Mutating a nanobody against a DUF3870 protein

The target is a DUF3870 domain-containing protein from a Syntrophomonadaceae bacterium, and the sequence shown may be just one domain of it.

Target sequence: MQKEGLENKVKPENTSRELLFITGYGKLPLTSAASKVYEAIVVAVTIDPTTSIIVEADTNLVTGLGRNFLKGLIEGYCLELGVEGLEERLEKRYHGSARRALITALYNIYNRYVAYQKQASVEDLD

Its site combines loop and helix surfaces, with both charged and hydrophobic side chains. The binder is a nanobody, whose variable loops are CDR1, CDR2 and CDR3. Both chains are numbered sequentially, without an antibody numbering scheme.

Starting nanobody: EVQLVESGGGVVQPGGSLRLSCVASRIDLEEIPMAWYRQTPGNQRDWLATIAISGAKGYADSVKGRFTVSRDNAKNTVYLQMNSLRPEDTALYYCRDSLRRYWGQGTLVTVSS

All structures and binding effects described here are computational predictions, not laboratory measurements. Mutations are always in the binder, and each mutant is compared with the working design, the best so far. Initially that is the starting nanobody, which has no reliable placement on the target.

P33W, in CDR1, gives a predicted loss. A large aromatic side chain replaces a compact proline, but neither version settles on the target, so contacts cannot explain the difference.

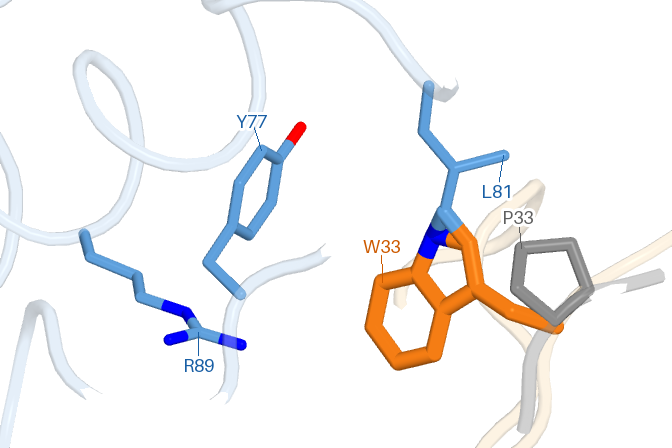
P33W near target Tyr77, Leu81 and Arg89, with the old binder overlaid on the new pose; close-ups show old side chains gray, new ones orange and target residues blue. These views use one predicted model apiece and draw its polar contacts as dashes; the text follows the consensus of the predictions, so the two can differ.

With S54A in CDR2 and L99I in CDR3, the modelled interaction gets weaker. One removes a hydroxyl and the other moves a hydrophobic branch. The placement stays uncertain, and their effects cannot be separated.

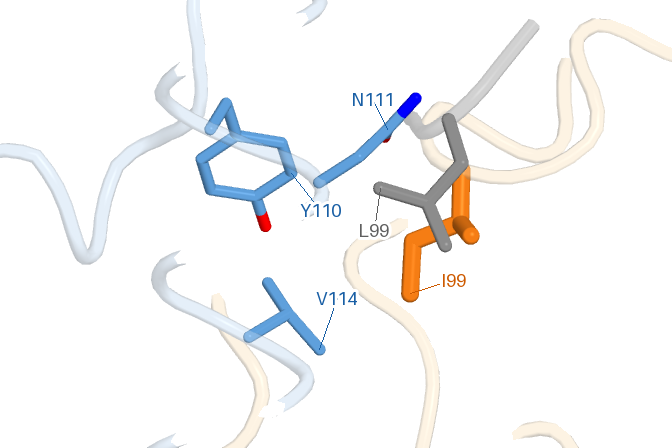
L99I with target Tyr110, Asn111 and Val114.

S98Y, in CDR3, brings a predicted loss. Tyrosine keeps a hydroxyl but holds it much farther from the backbone, and no dependable binding mode emerges.

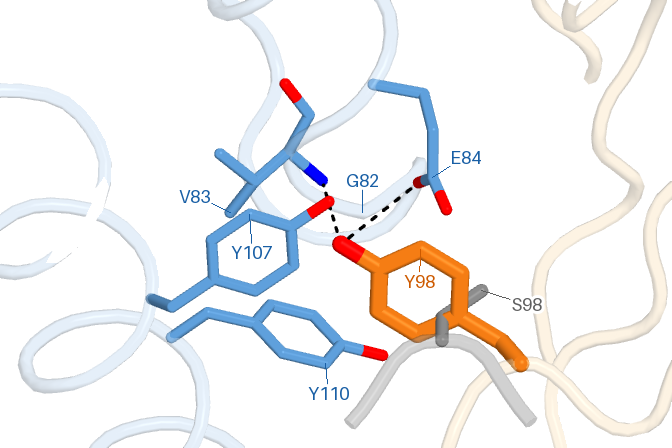
S98Y with target Glu84, Tyr107 and Tyr110.

For S54D, the prediction is a loss. The added negative charge in CDR2 leaves the nanobody without a defined position.

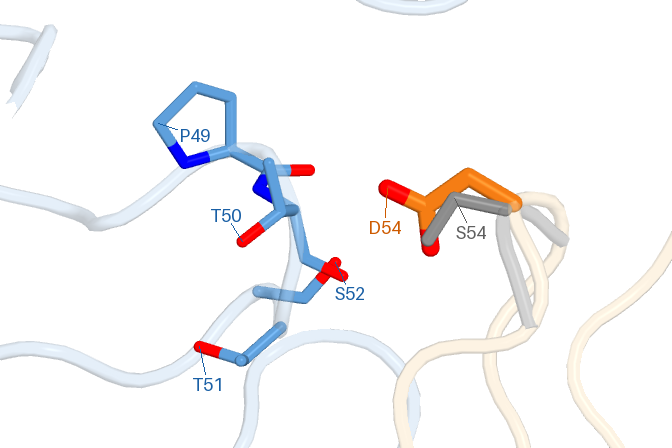
S54D near target Pro49, Thr50, Thr51 and Ser52, with the old binder overlaid on the new pose.

S98F makes the modelled interaction weaker. The complex is still unresolved, but an aromatic ring here has now done poorly both with and without a hydroxyl.

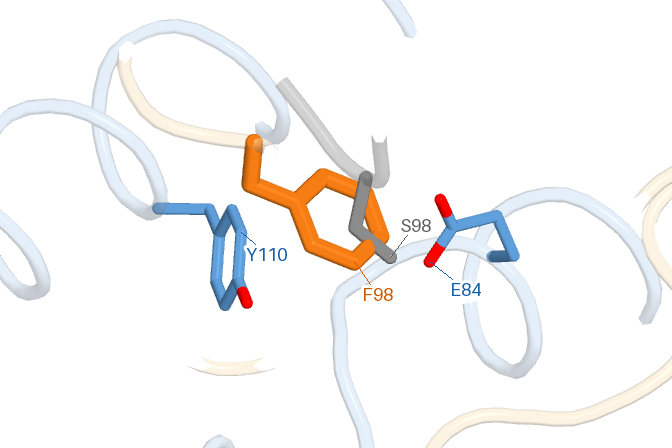
S98F with target Glu84 and Tyr110.

G58F, in CDR2, yields a predicted loss. Replacing flexible glycine with a hydrophobic ring produces no trustworthy contacts to interpret.

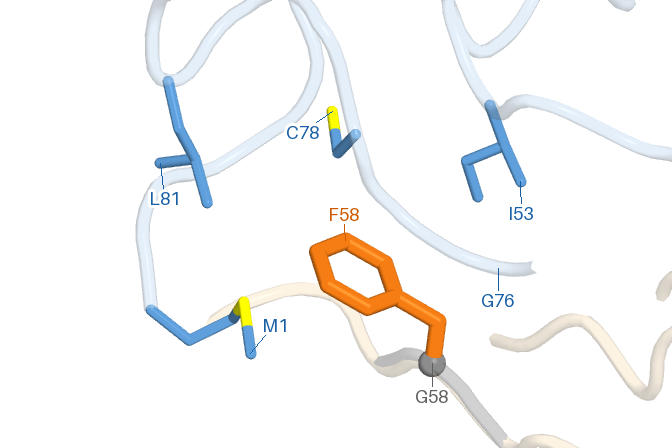
G58F near target Ile53, Cys78 and Leu81, with the old binder overlaid on the new pose.

Combining T50Y and K57Y in CDR2 with S98V in CDR3 weakens the modelled interaction. The added hydrophobic surface does not fix the nanobody in place, and no single mutation can be blamed. The starting sequence remains the working design.

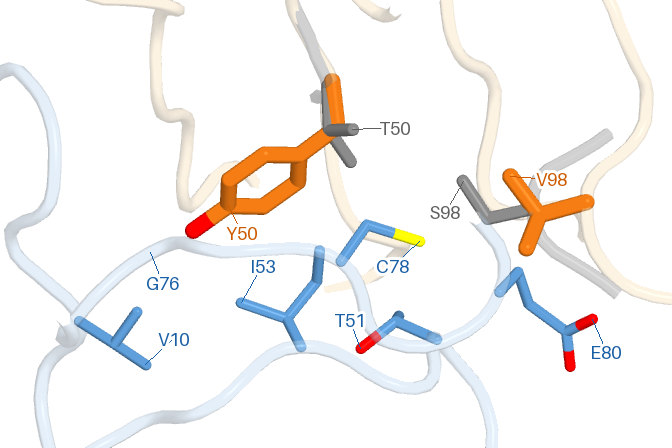
T50Y and S98V near target Ile53, Cys78 and Glu80, with the old binder overlaid on the new pose.

A56I and G58E in CDR2, together with R100S in CDR3, give a predicted gain and become the working design. A defined interface now appears. Binder Ile56 rests against target Cys78 and Leu81. Binder Glu58 lies against target Tyr77 and Leu81, hydrogen bonds to that tyrosine and forms a salt bridge with target Arg89. Glutamate plausibly suits this spot because its carbon stem can cover hydrophobic surface while its tip reaches polar partners. Binder Ser100 makes no lasting contact, but the credit belongs to the mutations as a group.

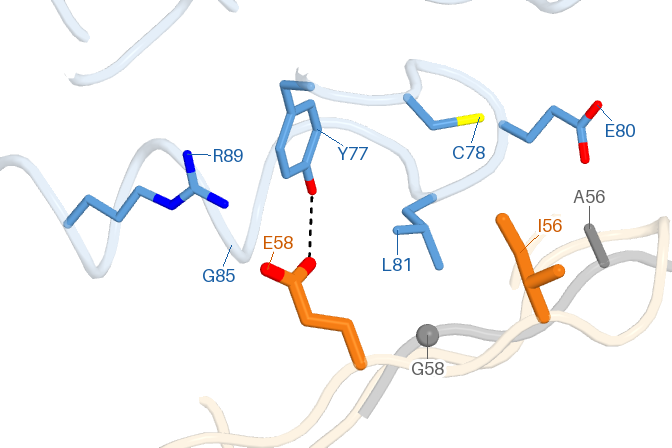
G58E and A56I with target Tyr77, Cys78, Leu81 and Arg89.

I56K causes a large predicted loss. Isoleucine sat against target Cys78 and Leu81, whereas with lysine the whole placement becomes unreliable. In this sequence, the interface may depend on that compact hydrophobic contact.

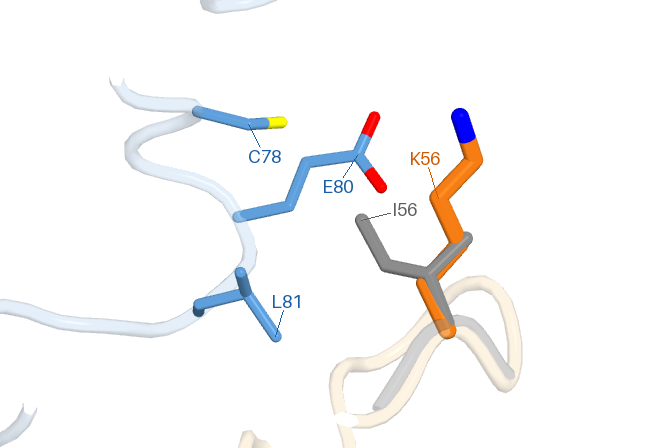
I56K overlaid on the earlier pose, with target Cys78, Glu80 and Leu81.

When I56K is paired with E58G, the modelled interaction gets much weaker. This pair removes both the isoleucine and the glutamate that met target Tyr77, Leu81 and Arg89, and no defined complex remains. Since I56K alone does similar damage, the cost of E58G is hidden.

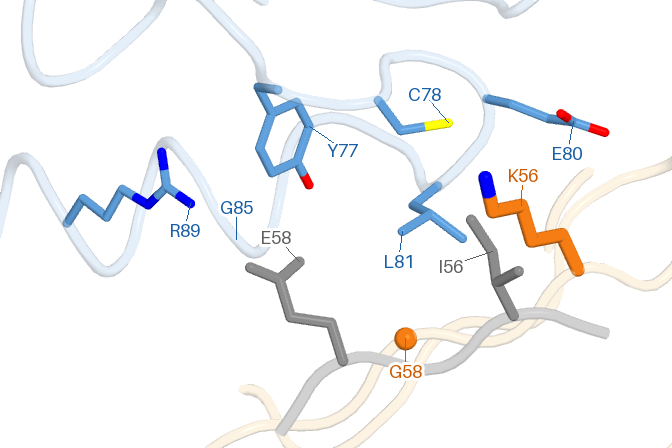
I56K and E58G with target Tyr77, Cys78, Leu81 and Arg89.

I56W leads to a large predicted loss. The nanobody again lacks a settled position. Hydrophobicity alone is apparently not enough beside target Cys78 and Leu81, where a broad, rigid ring may fit poorly.

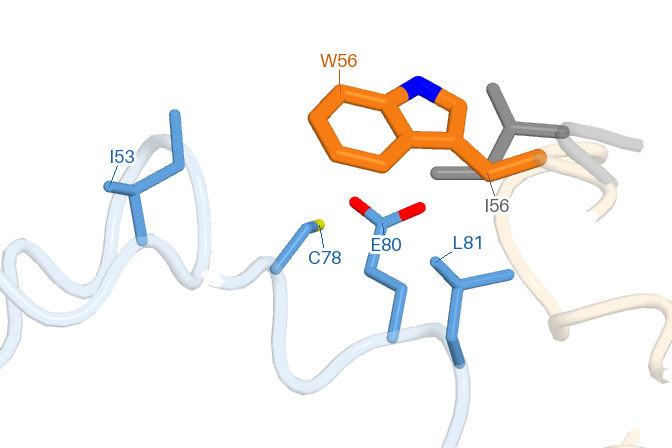
I56W overlaid on the earlier pose, with target Cys78, Glu80 and Leu81.

With P33T the modelled interaction gets stronger, and this mutant becomes the working design. Proline only grazed target Glu80, Leu81, Gly82 and Tyr110. Threonine hydrogen bonds to the backbone of Glu80 and sits against Leu81. A small side chain with both a hydroxyl and a methyl group seems well matched to an exposed backbone beside a leucine. Elsewhere, binder Leu99 gains contact with target Asn111, while binder Glu58 loses its salt bridge to target Arg89.

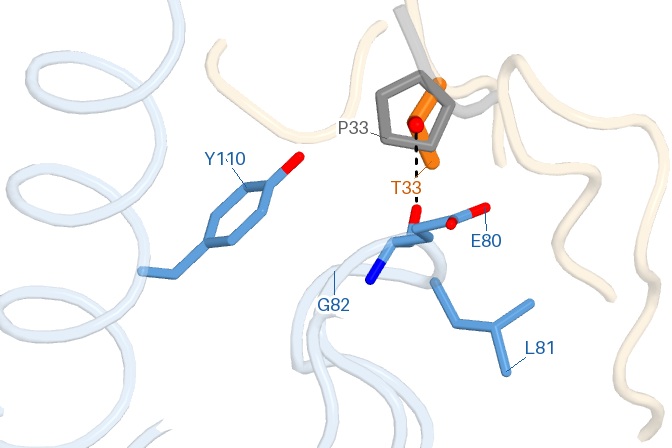
P33T with target Glu80, Leu81, Gly82 and Tyr110.

E58G on its own produces a large predicted loss. The hydrogen bond and packing with target Tyr77 disappear, and glycine only brushes target Leu81. Binder Leu99 also leaves target Asn111, and a new salt bridge from binder Asp61 to target Lys92 does not compensate. Because the Arg89 bridge was already absent, the glutamate's value probably lies in its Tyr77 and Leu81 contacts.

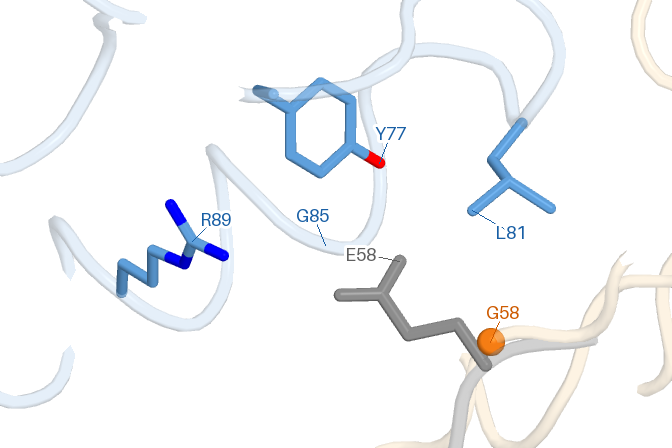
E58G with target Tyr77, Leu81 and Arg89.

T50K, I56F and S98V together make the modelled interaction far weaker. Beforehand, binder Thr50 touches target Leu81, binder Ile56 meets target Cys78 and Leu81, and binder Ser98 hydrogen bonds to target Glu84 while lying against target Tyr110. Afterwards the placement is uncertain. Valine cannot make serine's hydrogen bond, and the other replacements add bulk near Leu81, so any of them could be responsible.

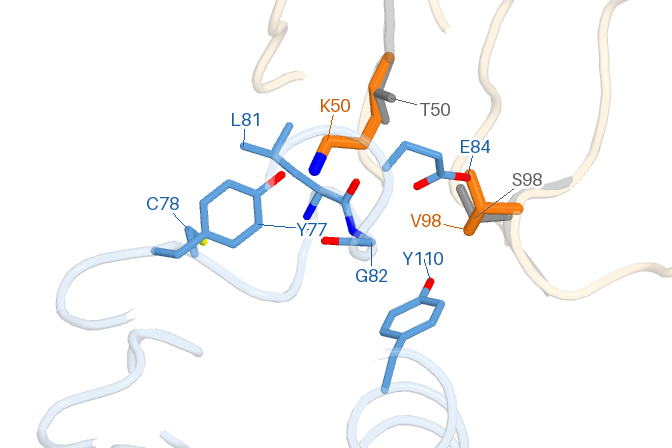
S98V and T50K overlaid on the earlier pose, with target Leu81, Glu84 and Tyr110.

For I56H with E58V, the predicted loss is large. The old contacts with target Tyr77, Cys78 and Leu81 give way to an ill-defined complex. Valine's inability to hydrogen bond to Tyr77 is a plausible cause, though the histidine may contribute too.

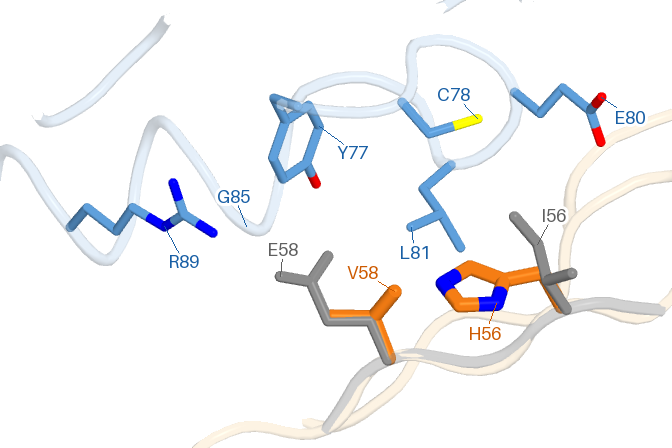
E58V and I56H overlaid on the earlier pose, with target Tyr77, Cys78 and Leu81.

K57T, in CDR2, delivers a predicted gain and joins the working design. Lysine and threonine both only skim target Leu81, so direct contacts do not explain the result.

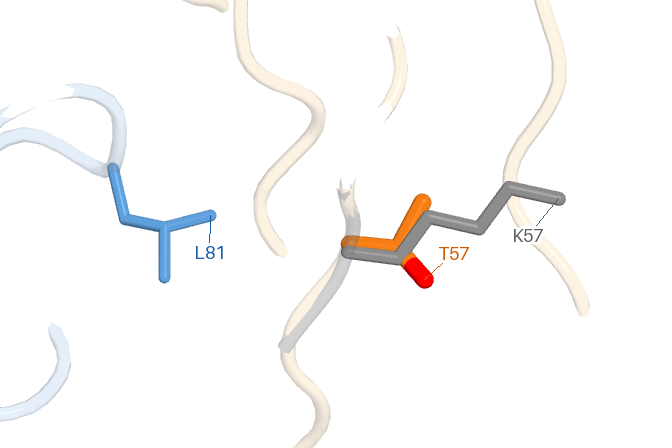
K57T with target Leu81.

D28S and E31D, both in CDR1, leave the modelled interaction essentially unchanged. Neither position holds on to the target before or after. Binder Arg96 gains a salt bridge with target Glu84 as binder Ala35 loses contact with it. The pair is not carried forward.

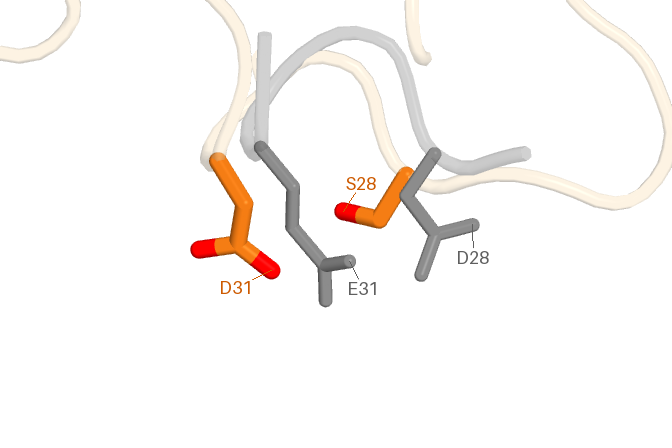
E31D and D28S, with no target residue close enough to draw.

I56K with S100Y strengthens the modelled interaction and becomes the working design. Binder Ile56, by now against target Glu80 and Leu81, gives way to a lysine lying on Cys78 and Leu81, presumably through its carbon chain. Position 100 has no persistent contact as serine or tyrosine. Binder Arg96 gains a hydrogen bond to target Tyr107, and binder Leu99 loses contact with target Tyr110. Neither mutation can take sole credit. The earlier I56K mutants lacked binder Thr33, Thr57 and Tyr100, so the effect of lysine seems to depend on the surrounding sequence.

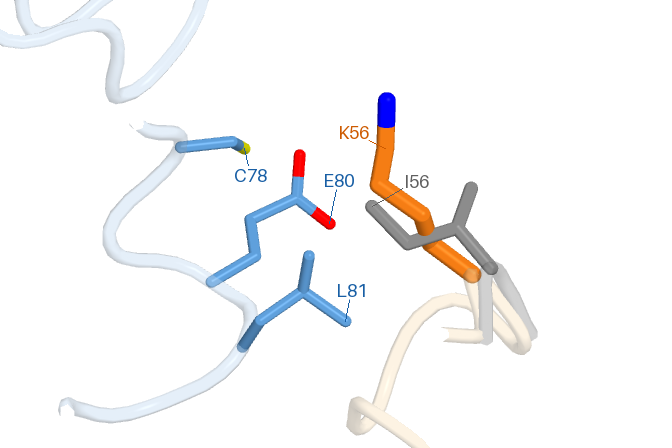
I56K with target Cys78, Glu80 and Leu81.

This mutant is the best overall, with a confidently modelled interface and a large predicted gain over the start. Its net mutations are P33T, A56K, K57T, G58E and R100Y.

Final nanobody: EVQLVESGGGVVQPGGSLRLSCVASRIDLEEITMAWYRQTPGNQRDWLATIAISGKTEYADSVKGRFTVSRDNAKNTVYLQMNSLRPEDTALYYCRDSLYRYWGQGTLVTVSS

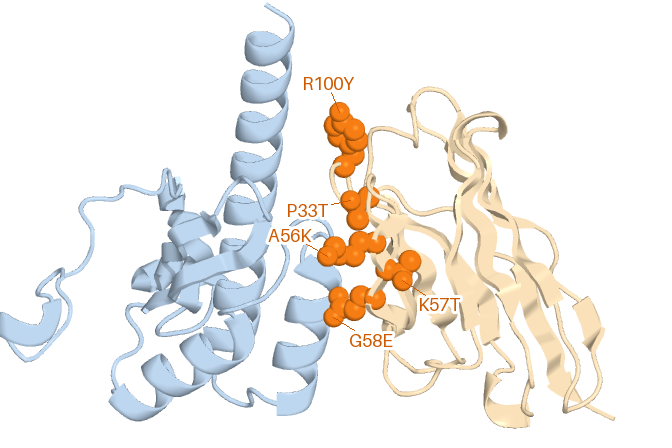
The final complex, with the target pale blue, the binder pale orange and side chains that differ from the start as orange spheres.

On the target's loop, the predictions favor surrounding Leu81 with the nonpolar parts of binder Thr33, Thr50, Lys56 and Glu58, while satisfying nearby polar groups. Position 33 suits a small hydrogen bond donor for the backbone of target Glu80, a residue also met by binder Ala52 and hydrogen bonded by binder Ser54. Position 58 suits glutamate, which reaches target Tyr77. Position 56 takes an aliphatic chain, either isoleucine or, in the final context, lysine. Threonine is preferred to lysine at 57.

On the helices, the modelled interface centres on target Glu84, which pairs with binder Arg96 and hydrogen bonds to binder Ser98. Binder Ala35 and the framework aromatics Tyr37 and Trp47 sit against it, with Trp47 also covering target Gly85 and Glu88. In CDR3, Arg96 and Arg101 meet target Tyr107, Ser98 meets target Tyr110, and Leu99 meets target Val114. Most of these binder residues were never varied alone, so their roles are inferred from the structure.

The predictions argue against shortening Glu58 and against rings at 56, and more tentatively against tryptophan at 33 or anything bulkier than serine at 98. They favor side chains that combine close packing with a well-placed hydrogen bond over simply adding hydrophobic bulk.